Designing a minibinder for an antitoxin Xre-like domain

The target is the antitoxin Xre-like helix-turn-helix domain-containing protein from a Chitinophagaceae bacterium.

Target sequence: MAKKASIKKITQATDENASMVNEPLALYMPASLRKISLVADFSYKKFQKIAEKVPFTQKEWSHILNLSERTLQRYSKENASFSAIYIDRIIHIEQLINLGLQTFTTPIALYNWLKKDKLVFGNNLNFESLYTSAGIQETINQIGRILHNVYT

Starting binder: SAAKAMLLKLAKDGKVYINSLIDFYGPDSKKGKYYKKILKKIKKYKKEKNDKALFKALKIVAKLFEESEEDQKEWMEALENGDDDKAKKIRKN

Folding the sequences together gives this model.
């Protein structure tokens, strides 16, 4: 709070008295602008590097991300940046992919396993489970059980 | 000049973010049309080298970020719950 008042004074002093009480412009900016820079940096090319690890179809990706195929194609052509909610989903599915590739031999083996109907604690787990945050997390949990069951 | 470089970087990133919001709400929606105006102001003030006006416009973008994150979160939850009417309403906020 004290820095807020100092920042205002320093901004005015920069016009008249720059050498005395200068702080980096970043200290004057709301924290949300720094978060916006992180979001803006997440372009389609960054998503593409994740997507290339697995043989998911464009239609499957559109369902996972809740974006139309047309919008996803446009993002590809323009190297568009994703908004925060899509980035959260992309990072969540990336965690699943990375764990899955550690657990299964090949990307196609992971994909085939994801597509199979699996009974986990009485609930069906399959590829459509990836279309919700809860399903992504449960799939991560099941892959983790497989990976760590190596000991037993 | 480090402060100027940071301001210009934030302007570039702010424009990228505003475009993503226009995609989310639709370019012809109330919010989409408003965001287009903010985008034009950022471009204008950058070209005019009007740093004070540019900084003020970026503070508006920061406020829009806070508002839109809640909308996008609620939209995703509505879709996951199958509540298509609620999802449509949220995009019209």
């Amino acid at each position: 709070m004290a820095k807020k008042a100092s920042i205002k004074k320093i901004t005015q002093a920069t016009d008249e008295n720059a050498s005395m009480v200068n702080e980096p412009l970043a200290l004057y900016m709301p924290a949300s602008l720094r978060k916006i820079s992180l979001v803006a940096d997440f372009s389609y090319k960054k998503f593409q590097k994740i997507a290339e690890k697995v043989p998911f179809t464009q239609k499957e990706w559109s369902h996972i991300l809740n974006l139309s195929e047309r919008t996803l194609q446009r993002y590809s052509k323009e190297n568009a940046s994703f908004s925060a909610i899509y980035i959260d989903r992309i990072i969540h599915i990336e965690q699943l992919i990375n764990l899955g590739l550690q657990t299964f031999t090949t990307p196609i083996a992971l994909y085939n396993w994801l597509k199979k109907d699996k009974l986990v604690f009485g609930n069906n787990l399959n590829f459509e489970s990836l279309y919700t945050s809860a399903g992504i997390q449960e799939t991560i949990n099941q892959i983790g059980r497989i990976l760590h069951n190596v000991y037993t | 000049s480090a402060a100027k470089a940071m301001l210009l970087k934030l302007a570039k990133d702010g424009k990228v973010y505003i475009n993503s919001l226009i995609d989310f709400y639709g370019p012809d929606s109330k919010k989409g049309k408003y965001y287009k105006k903010i985008l034009k102001k950022i471009k204008k003030y950058k070209k005019e080298k009007n740093d004070k006006a540019l900084f003020k416009a970026l503070k508006i973008v920061a406020k829009l970020f806070e508002e839109s994150e809640e909308d996008q979160k609620e939209w995703m939850e509505a879709l996951e719950n199958g509540d298509d009417d609620k999802a449509k309403k949220i995009r019209k906020n």

All structures and binding effects described here are predicted by computation, not measured in a laboratory.

1. Take the starting binder as the reference, meaning the best design so far, and give it F55L, E66S and R91E. How would its affinity compare? It is predicted to be lower, so the reference stands. In helix 3, F55 rests against target L25 and E66 grazes target S32, while R91 in helix 4 grazes target Y86. The variant has no reliable pose. Leucine may cover L25 less well than a ring does, but the mutations share the blame.

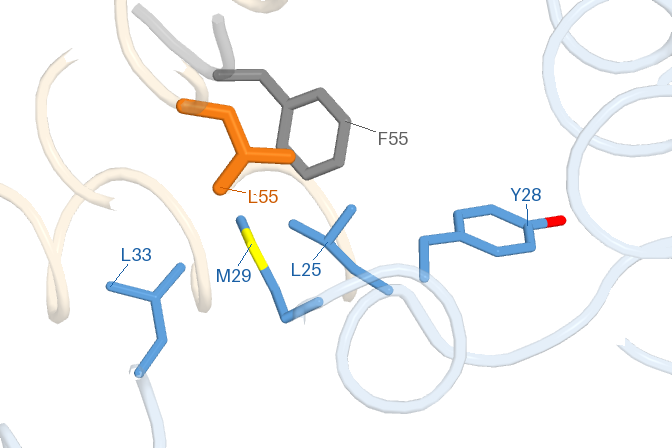
F55L near target L25, Y28, M29 and L33, with the variant overlaid on the earlier pose; old side chains are gray, new ones orange and target residues blue. Throughout, dashed lines are the polar contacts of just the one model drawn; the discussion ignores those that don't recur across predictions.

2. Do A3G, F65Y and W75Y damage binding? They don't; predicted binding improves, and this variant becomes the reference. In helix 1, G3 brushes target L25, where alanine had no steady contact. In helix 3, Y65 lies against target S32, K35 and I36 just as phenylalanine did, while Y75 gives up tryptophan's packing on target N66 and only skims Y86. These contacts offer no clear reason for the gain.

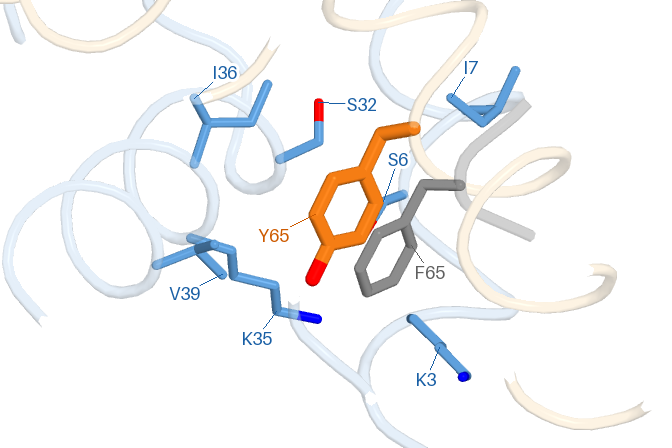
F65Y beside target S32, K35, I36 and V39.

3. Does the L79M variant gain or lose affinity? Neither; computed affinity is about the same, and the reference stays. Both side chains pack from helix 3 against N66, in a target loop, though binder L10 loses its contact with target L33. Leucine and methionine are nonpolar and similar in size, so either probably covers N66 adequately.

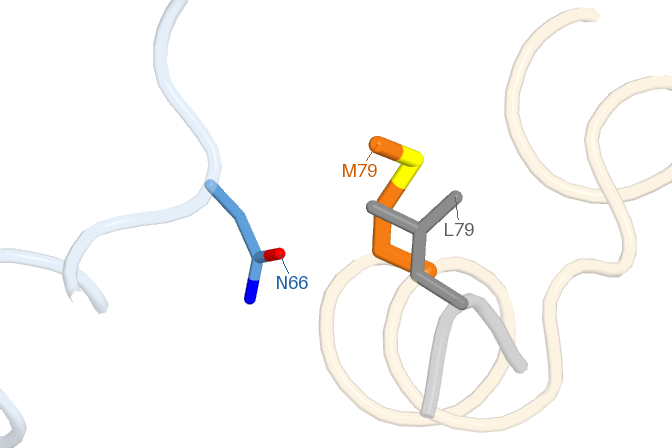
L79M next to target N66.

4. Suppose someone claims that A62E with K63E makes a better binder. Should we agree? No; it is predicted to bind far worse and is dropped. In helix 3, the small A62 sits against target L33, while K63 has no steady partner. No dependable pose emerges for the variant. A larger, charged side chain may fit badly against leucine, although reversing the charge at binder position 63 could also matter.

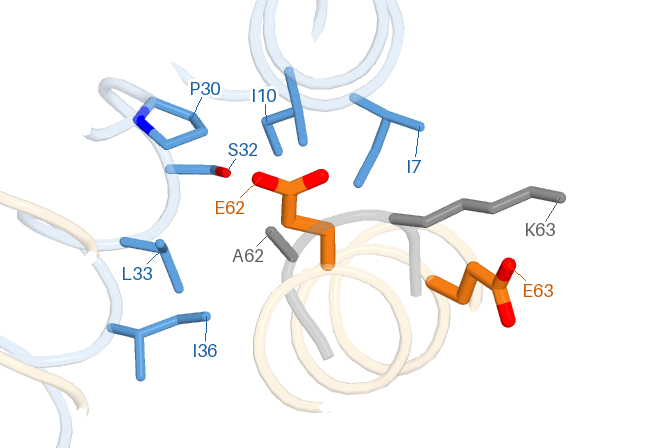
A62E and K63E overlaid on the earlier pose, near target I7, I10, P30, S32, L33 and I36.

5. Do K59E, Y75W and L79M, all in helix 3, sacrifice binding strength? No, modelled strength improves, and all are carried forward. Restored W75 packs on target N66 and Y86, where tyrosine only skimmed Y86, and binder R91 gains a hydrogen bond to Y86. M79 touches N66 more lightly than leucine did, and binder position 59 has no steady contact before or after. Tryptophan's broad ring is a plausible contributor, but this variant does not isolate it.

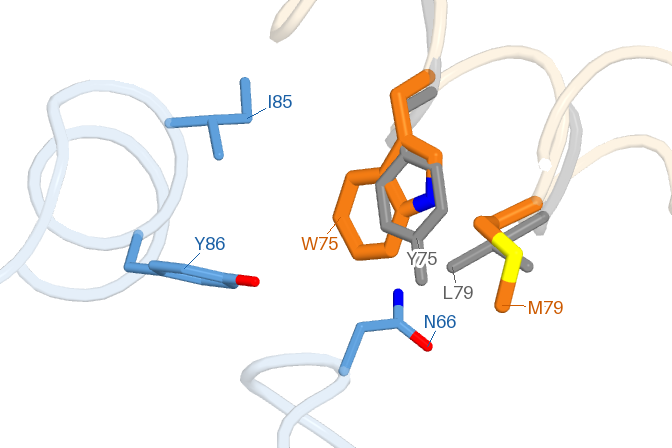
Y75W and L79M with target N66, I85 and Y86.

6. Imagine changing the reference only by Y65S. How would affinity compare? It is predicted to be higher, making this the new reference. By now Y65, in helix 3, merely grazes target V39. Serine makes no steady contact, but binder V61 comes to pack on target I36. Removing a bulky ring that has become nearly idle may let the helix settle against the target.

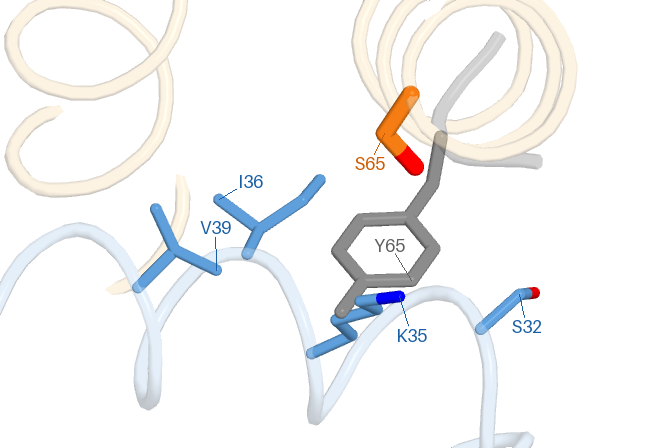
Y65S near target S32, K35, I36 and V39.

7. Does the reversal E59K harm binding? It doesn't; predicted binding is stable, and the reference keeps E59. Either residue just brushes target L33 from helix 3. Neither forms a salt bridge with the target, which probably explains why the sign of the charge matters so little.

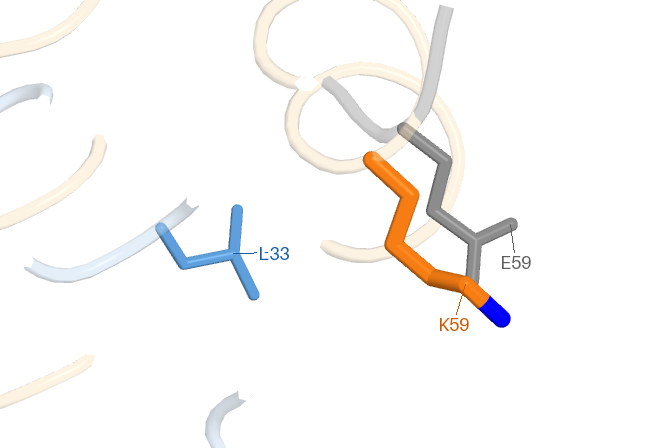
E59K beside target L33.

8. With K9M, L10V and M76I, does the binder gain or lose affinity? It loses a great deal of predicted affinity, and the variant is set aside. In helix 1, M9 loses lysine's faint touch on target S37, while V10 still meets target M29 and L33. In helix 3, I76 keeps methionine's partners, target N66 and I85, but binder M79 comes away from N66. Valine and isoleucine branch near the backbone and may fit these helices less well, yet the modest contact changes do not account for so large a loss.

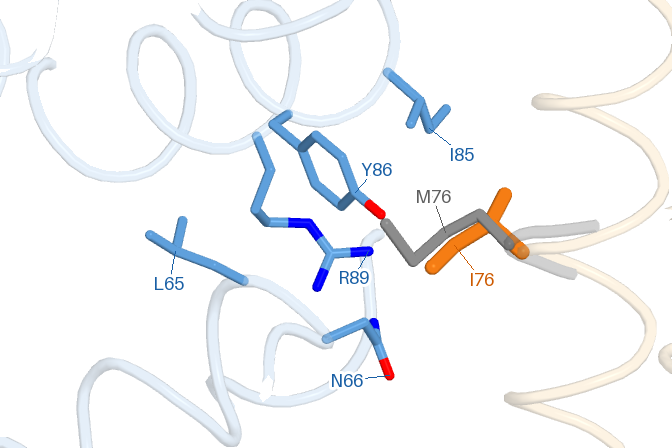
M76I among target L65, N66, I85, Y86 and R89.

9. Would you agree that the G3A variant is a better binder? The prediction agrees, and alanine returns to the reference. Neither residue, near the start of helix 1, makes steady contact with the target, so the contacts give no explanation. Alanine favors a helix more than glycine does and may steady this end of the binder.

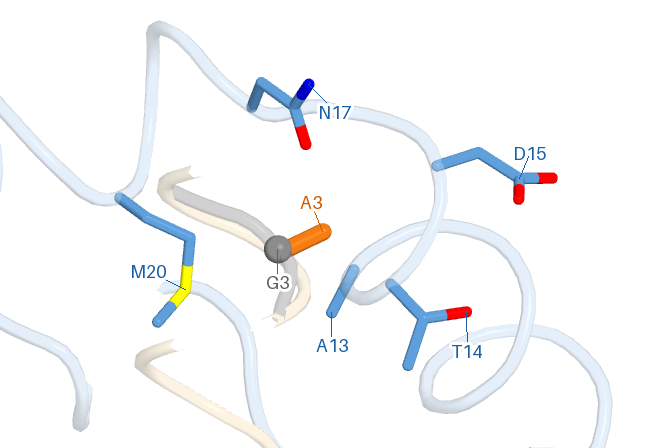
G3A near target A13, T14, D15, N17 and M20, with the old binder overlaid on the new pose.

10. Is binding strength sacrificed by E80L? Yes, the computed loss is large, and E80 stays. From helix 3, this glutamate forms a salt bridge with target R89, packs on T132, and hydrogen-bonds to S133, including its backbone. The leucine variant cannot be placed with confidence. A hydrocarbon side chain offers neither charge nor hydrogen bonds, so it likely leaves this polar site unsatisfied.

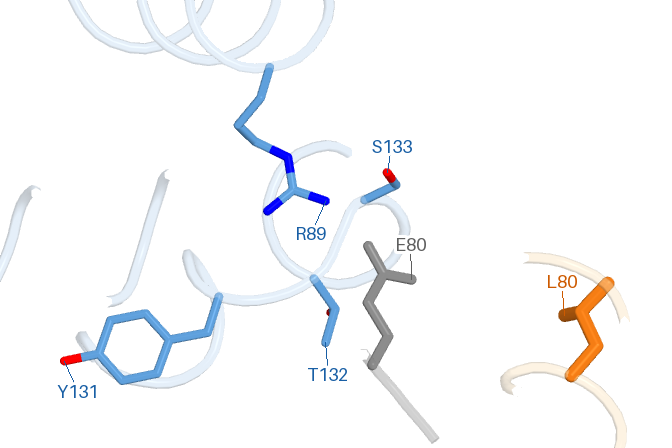
E80L overlaid on the earlier pose, with target R89, Y131, T132 and S133.

11. Picture the reference with only E80Q changed. Where would its affinity fall? Below the reference's, by prediction, so this variant is not kept. Glutamine preserves the contacts with target T132 and S133, but the salt bridge to R89 becomes a hydrogen bond. Since the two side chains have nearly the same shape, the negative charge itself appears to matter. Retaining hydrogen bonds may be why glutamine costs less than leucine.

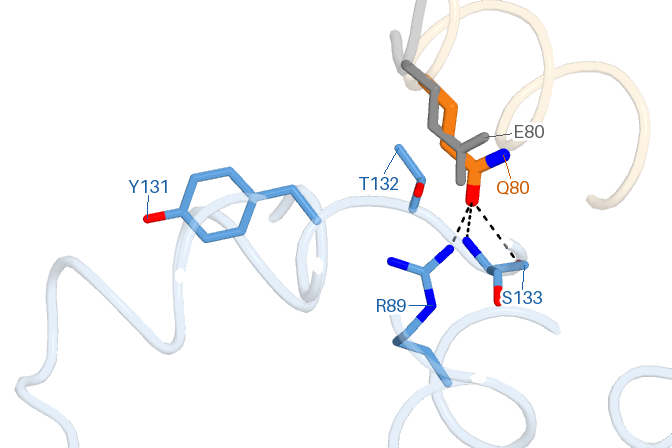
E80Q facing target R89, Y131, T132 and S133.

12. Does W75R damage binding? It does; modelled binding suffers badly, and tryptophan remains. W75 lays its ring against target N66 and Y86, whereas the arginine variant has no trustworthy pose. Tyrosine was tolerated here in an earlier background, so the site may prefer a neutral aromatic surface to a flexible, positively charged chain.

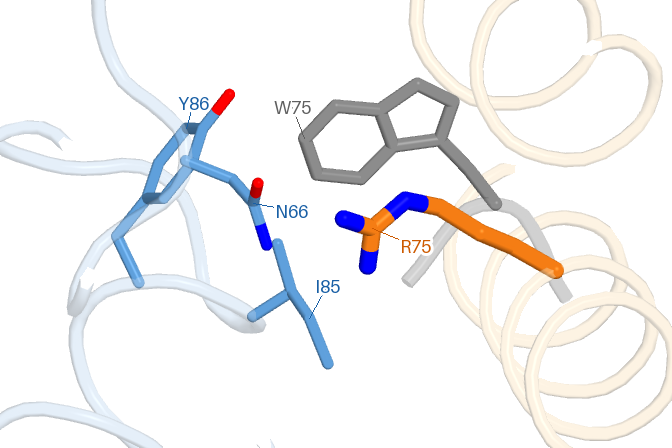
W75R overlaid on the earlier pose, beside target N66, I85 and Y86.

13. Is affinity gained or lost with Y17F, K63L and Q72I? Much is predicted to be lost, and the reference holds. Y17 in helix 1 packs on target I36 and V39, and K63 has no steady contact. Q72 in helix 3 hydrogen-bonds to target S83 and the backbone of A84 and I85, and also packs on I85. The variant's pose is uncertain. Isoleucine's side chain cannot make those hydrogen bonds, so Q72I is a natural suspect, though it is not tested alone.

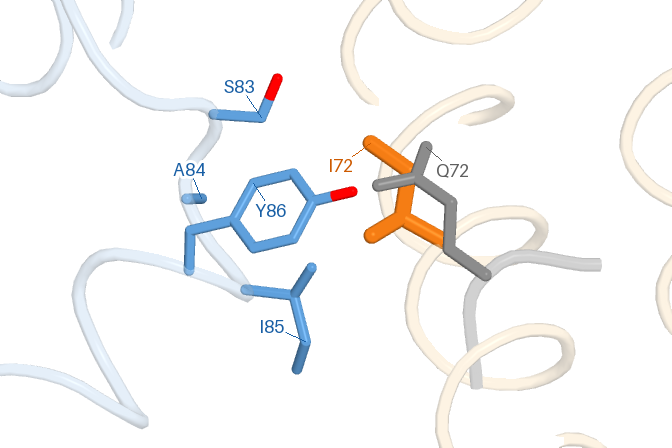
Q72I with target S83, A84, I85 and Y86.

14. Say the claim is that G14F with E80D gives a better binder. Does it hold? It does in the prediction, and both mutations enter the reference. In helix 1, glycine hardly reaches target I36, whereas F14 packs on both L33 and I36. D80, shorter but still negative, keeps glutamate's interactions with target R89, T132 and S133. The pose shifts: binder W75 gains target I85, while binder M6, V61 and A62 lose target M29, I36 and S32, respectively. Covering a nonpolar patch while preserving the salt bridge could explain the gain, but neither mutation can be credited alone.

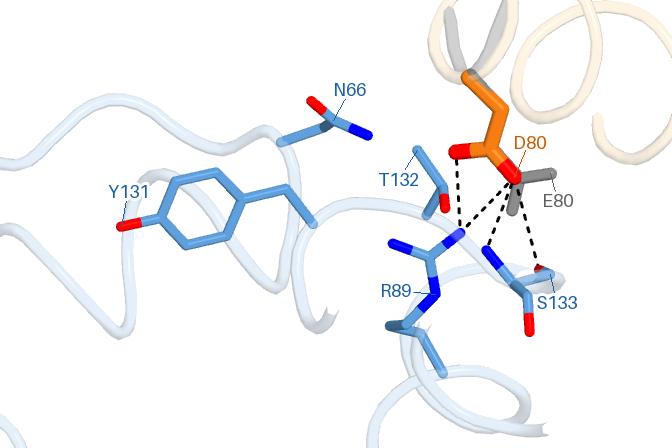
E80D with target N66, R89, T132 and S133, the old binder overlaid on the new pose.

15. Do Y17K and L64R give up binding strength? Yes, predicted strength falls steeply, and neither is kept. Y17 covers target I36 and V39, but lysine only grazes I36. In helix 3, R64 loses leucine's light touch on target I10. The binder shifts: its V16 moves from target A40 to S81, its S20 trades packing on target S83 for a hydrogen bond, its L10 gains target S37, and its F24 leaves target Y86. Charged side chains probably suit these nonpolar partners poorly.

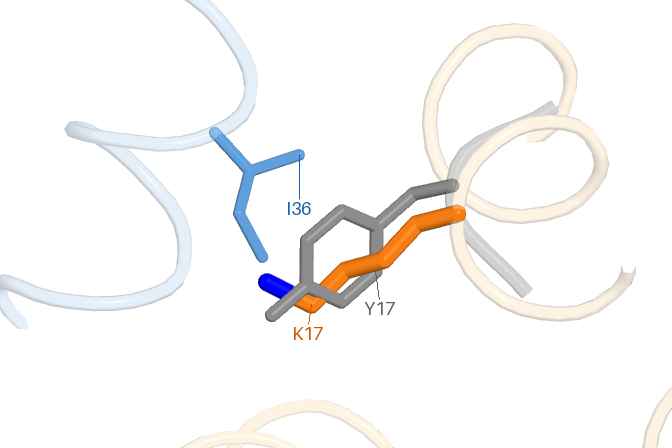
Y17K near target I36, with the old binder overlaid on the new pose.

16. Consider a binder that differs from the reference only by F24M. How would it compare? Its expected affinity is far lower, so F24 stays. This helix 1 phenylalanine packs against target Y86, and with methionine no convincing pose is found. Both residues are nonpolar, which suggests that the rigid, flat ring matters, whether for meeting Y86 or for supporting the binder's own fold.

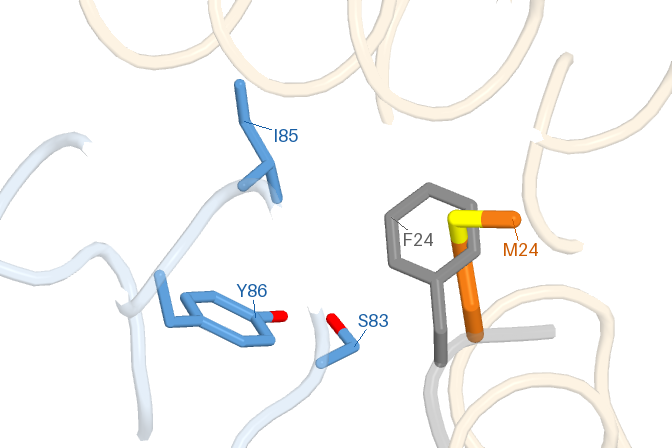
F24M overlaid on the earlier pose, near target S83, I85 and Y86.

17. Does binding suffer from D13I, Q72Y and D80R? It does, severely in the prediction, and the reference is unchanged. D13 in helix 1 only brushes target A40, but Q72 hydrogen-bonds along target S83 to I85, and D80 pairs with target R89. The variant yields no reliable pose. Tyrosine may be too bulky for glutamine's place, and R80 would set one positive charge against another, though their shares cannot be separated.

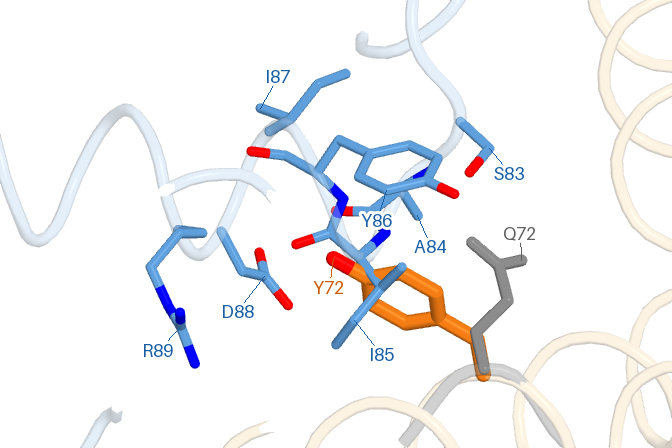
Q72Y overlaid on the earlier pose, along target S83 to R89.

18. Does a variant with D23Y, Y34W and D80Q gain or lose affinity? It loses heavily in computed affinity and is discarded. D23 in helix 1 forms a salt bridge with target R74 and both hydrogen-bonds to and packs on target Y75. Y34 in helix 2 rests on target I7, and D80 pairs with target R89. The variant's placement is unresolved. Removing the acidic partners of both arginines is a likely cause, although the larger ring of W34 may contribute.

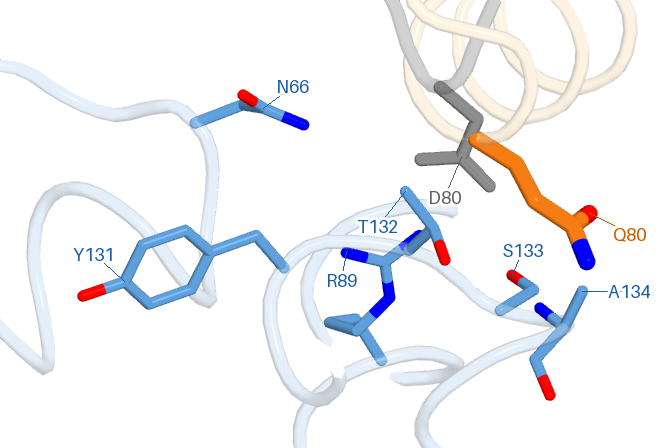
D80Q overlaid on the earlier pose, with target N66, R89, T132 and S133.

The best design overall is variant 14, which differs from the start by G14F, K59E, F65S, L79M and E80D. It is predicted to bind far better than the starting binder, with a confidently modelled interface.

Final binder: SAAKAMLLKLAKDFKVYINSLIDFYGPDSKKGKYYKKILKKIKKYKKEKNDKALFKALEIVAKLSEESEEDQKEWMEAMDNGDDDKAKKIRKN

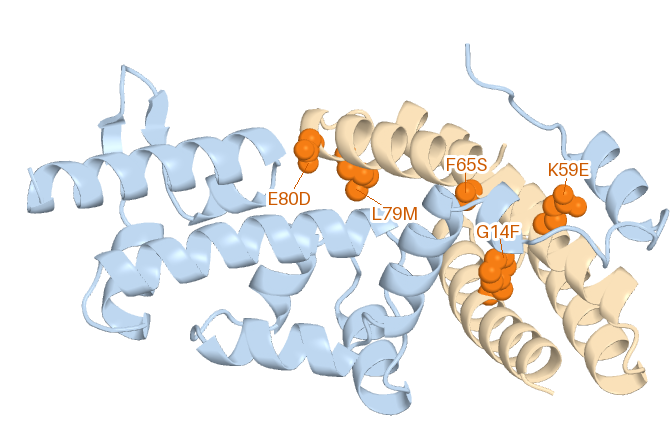
The final complex, with the target pale blue, the binder pale orange and side chains that differ from the start as orange spheres.

What, then, does this target want? The predictions favor an acid, aspartate or glutamate, at binder position 80, facing target R89 and S133. They favor aromatic rings around target Y86, supplied by binder F24 and W75, with binder M76 on target I85 and R89 and leucine or methionine at binder position 79 on target N66.

Other preferences rest on combined mutations and are less certain: binder F14 and Y17 over the nonpolar target L33, I36 and V39, binder F55 on target L25, binder Q72 hydrogen-bonding along target S83 to I85, and binder D23 paired with target R74. Away from these anchors, the predictions favor a small serine at binder position 65 and helix-forming alanine at 3, while 59 accepts either charge.

The changes they disfavor are neutralizing binder position 80, replacing the ring at 24 or 75 with a flexible chain and, more tentatively, putting charges against the target's nonpolar surfaces from binder positions 17, 62 or 64.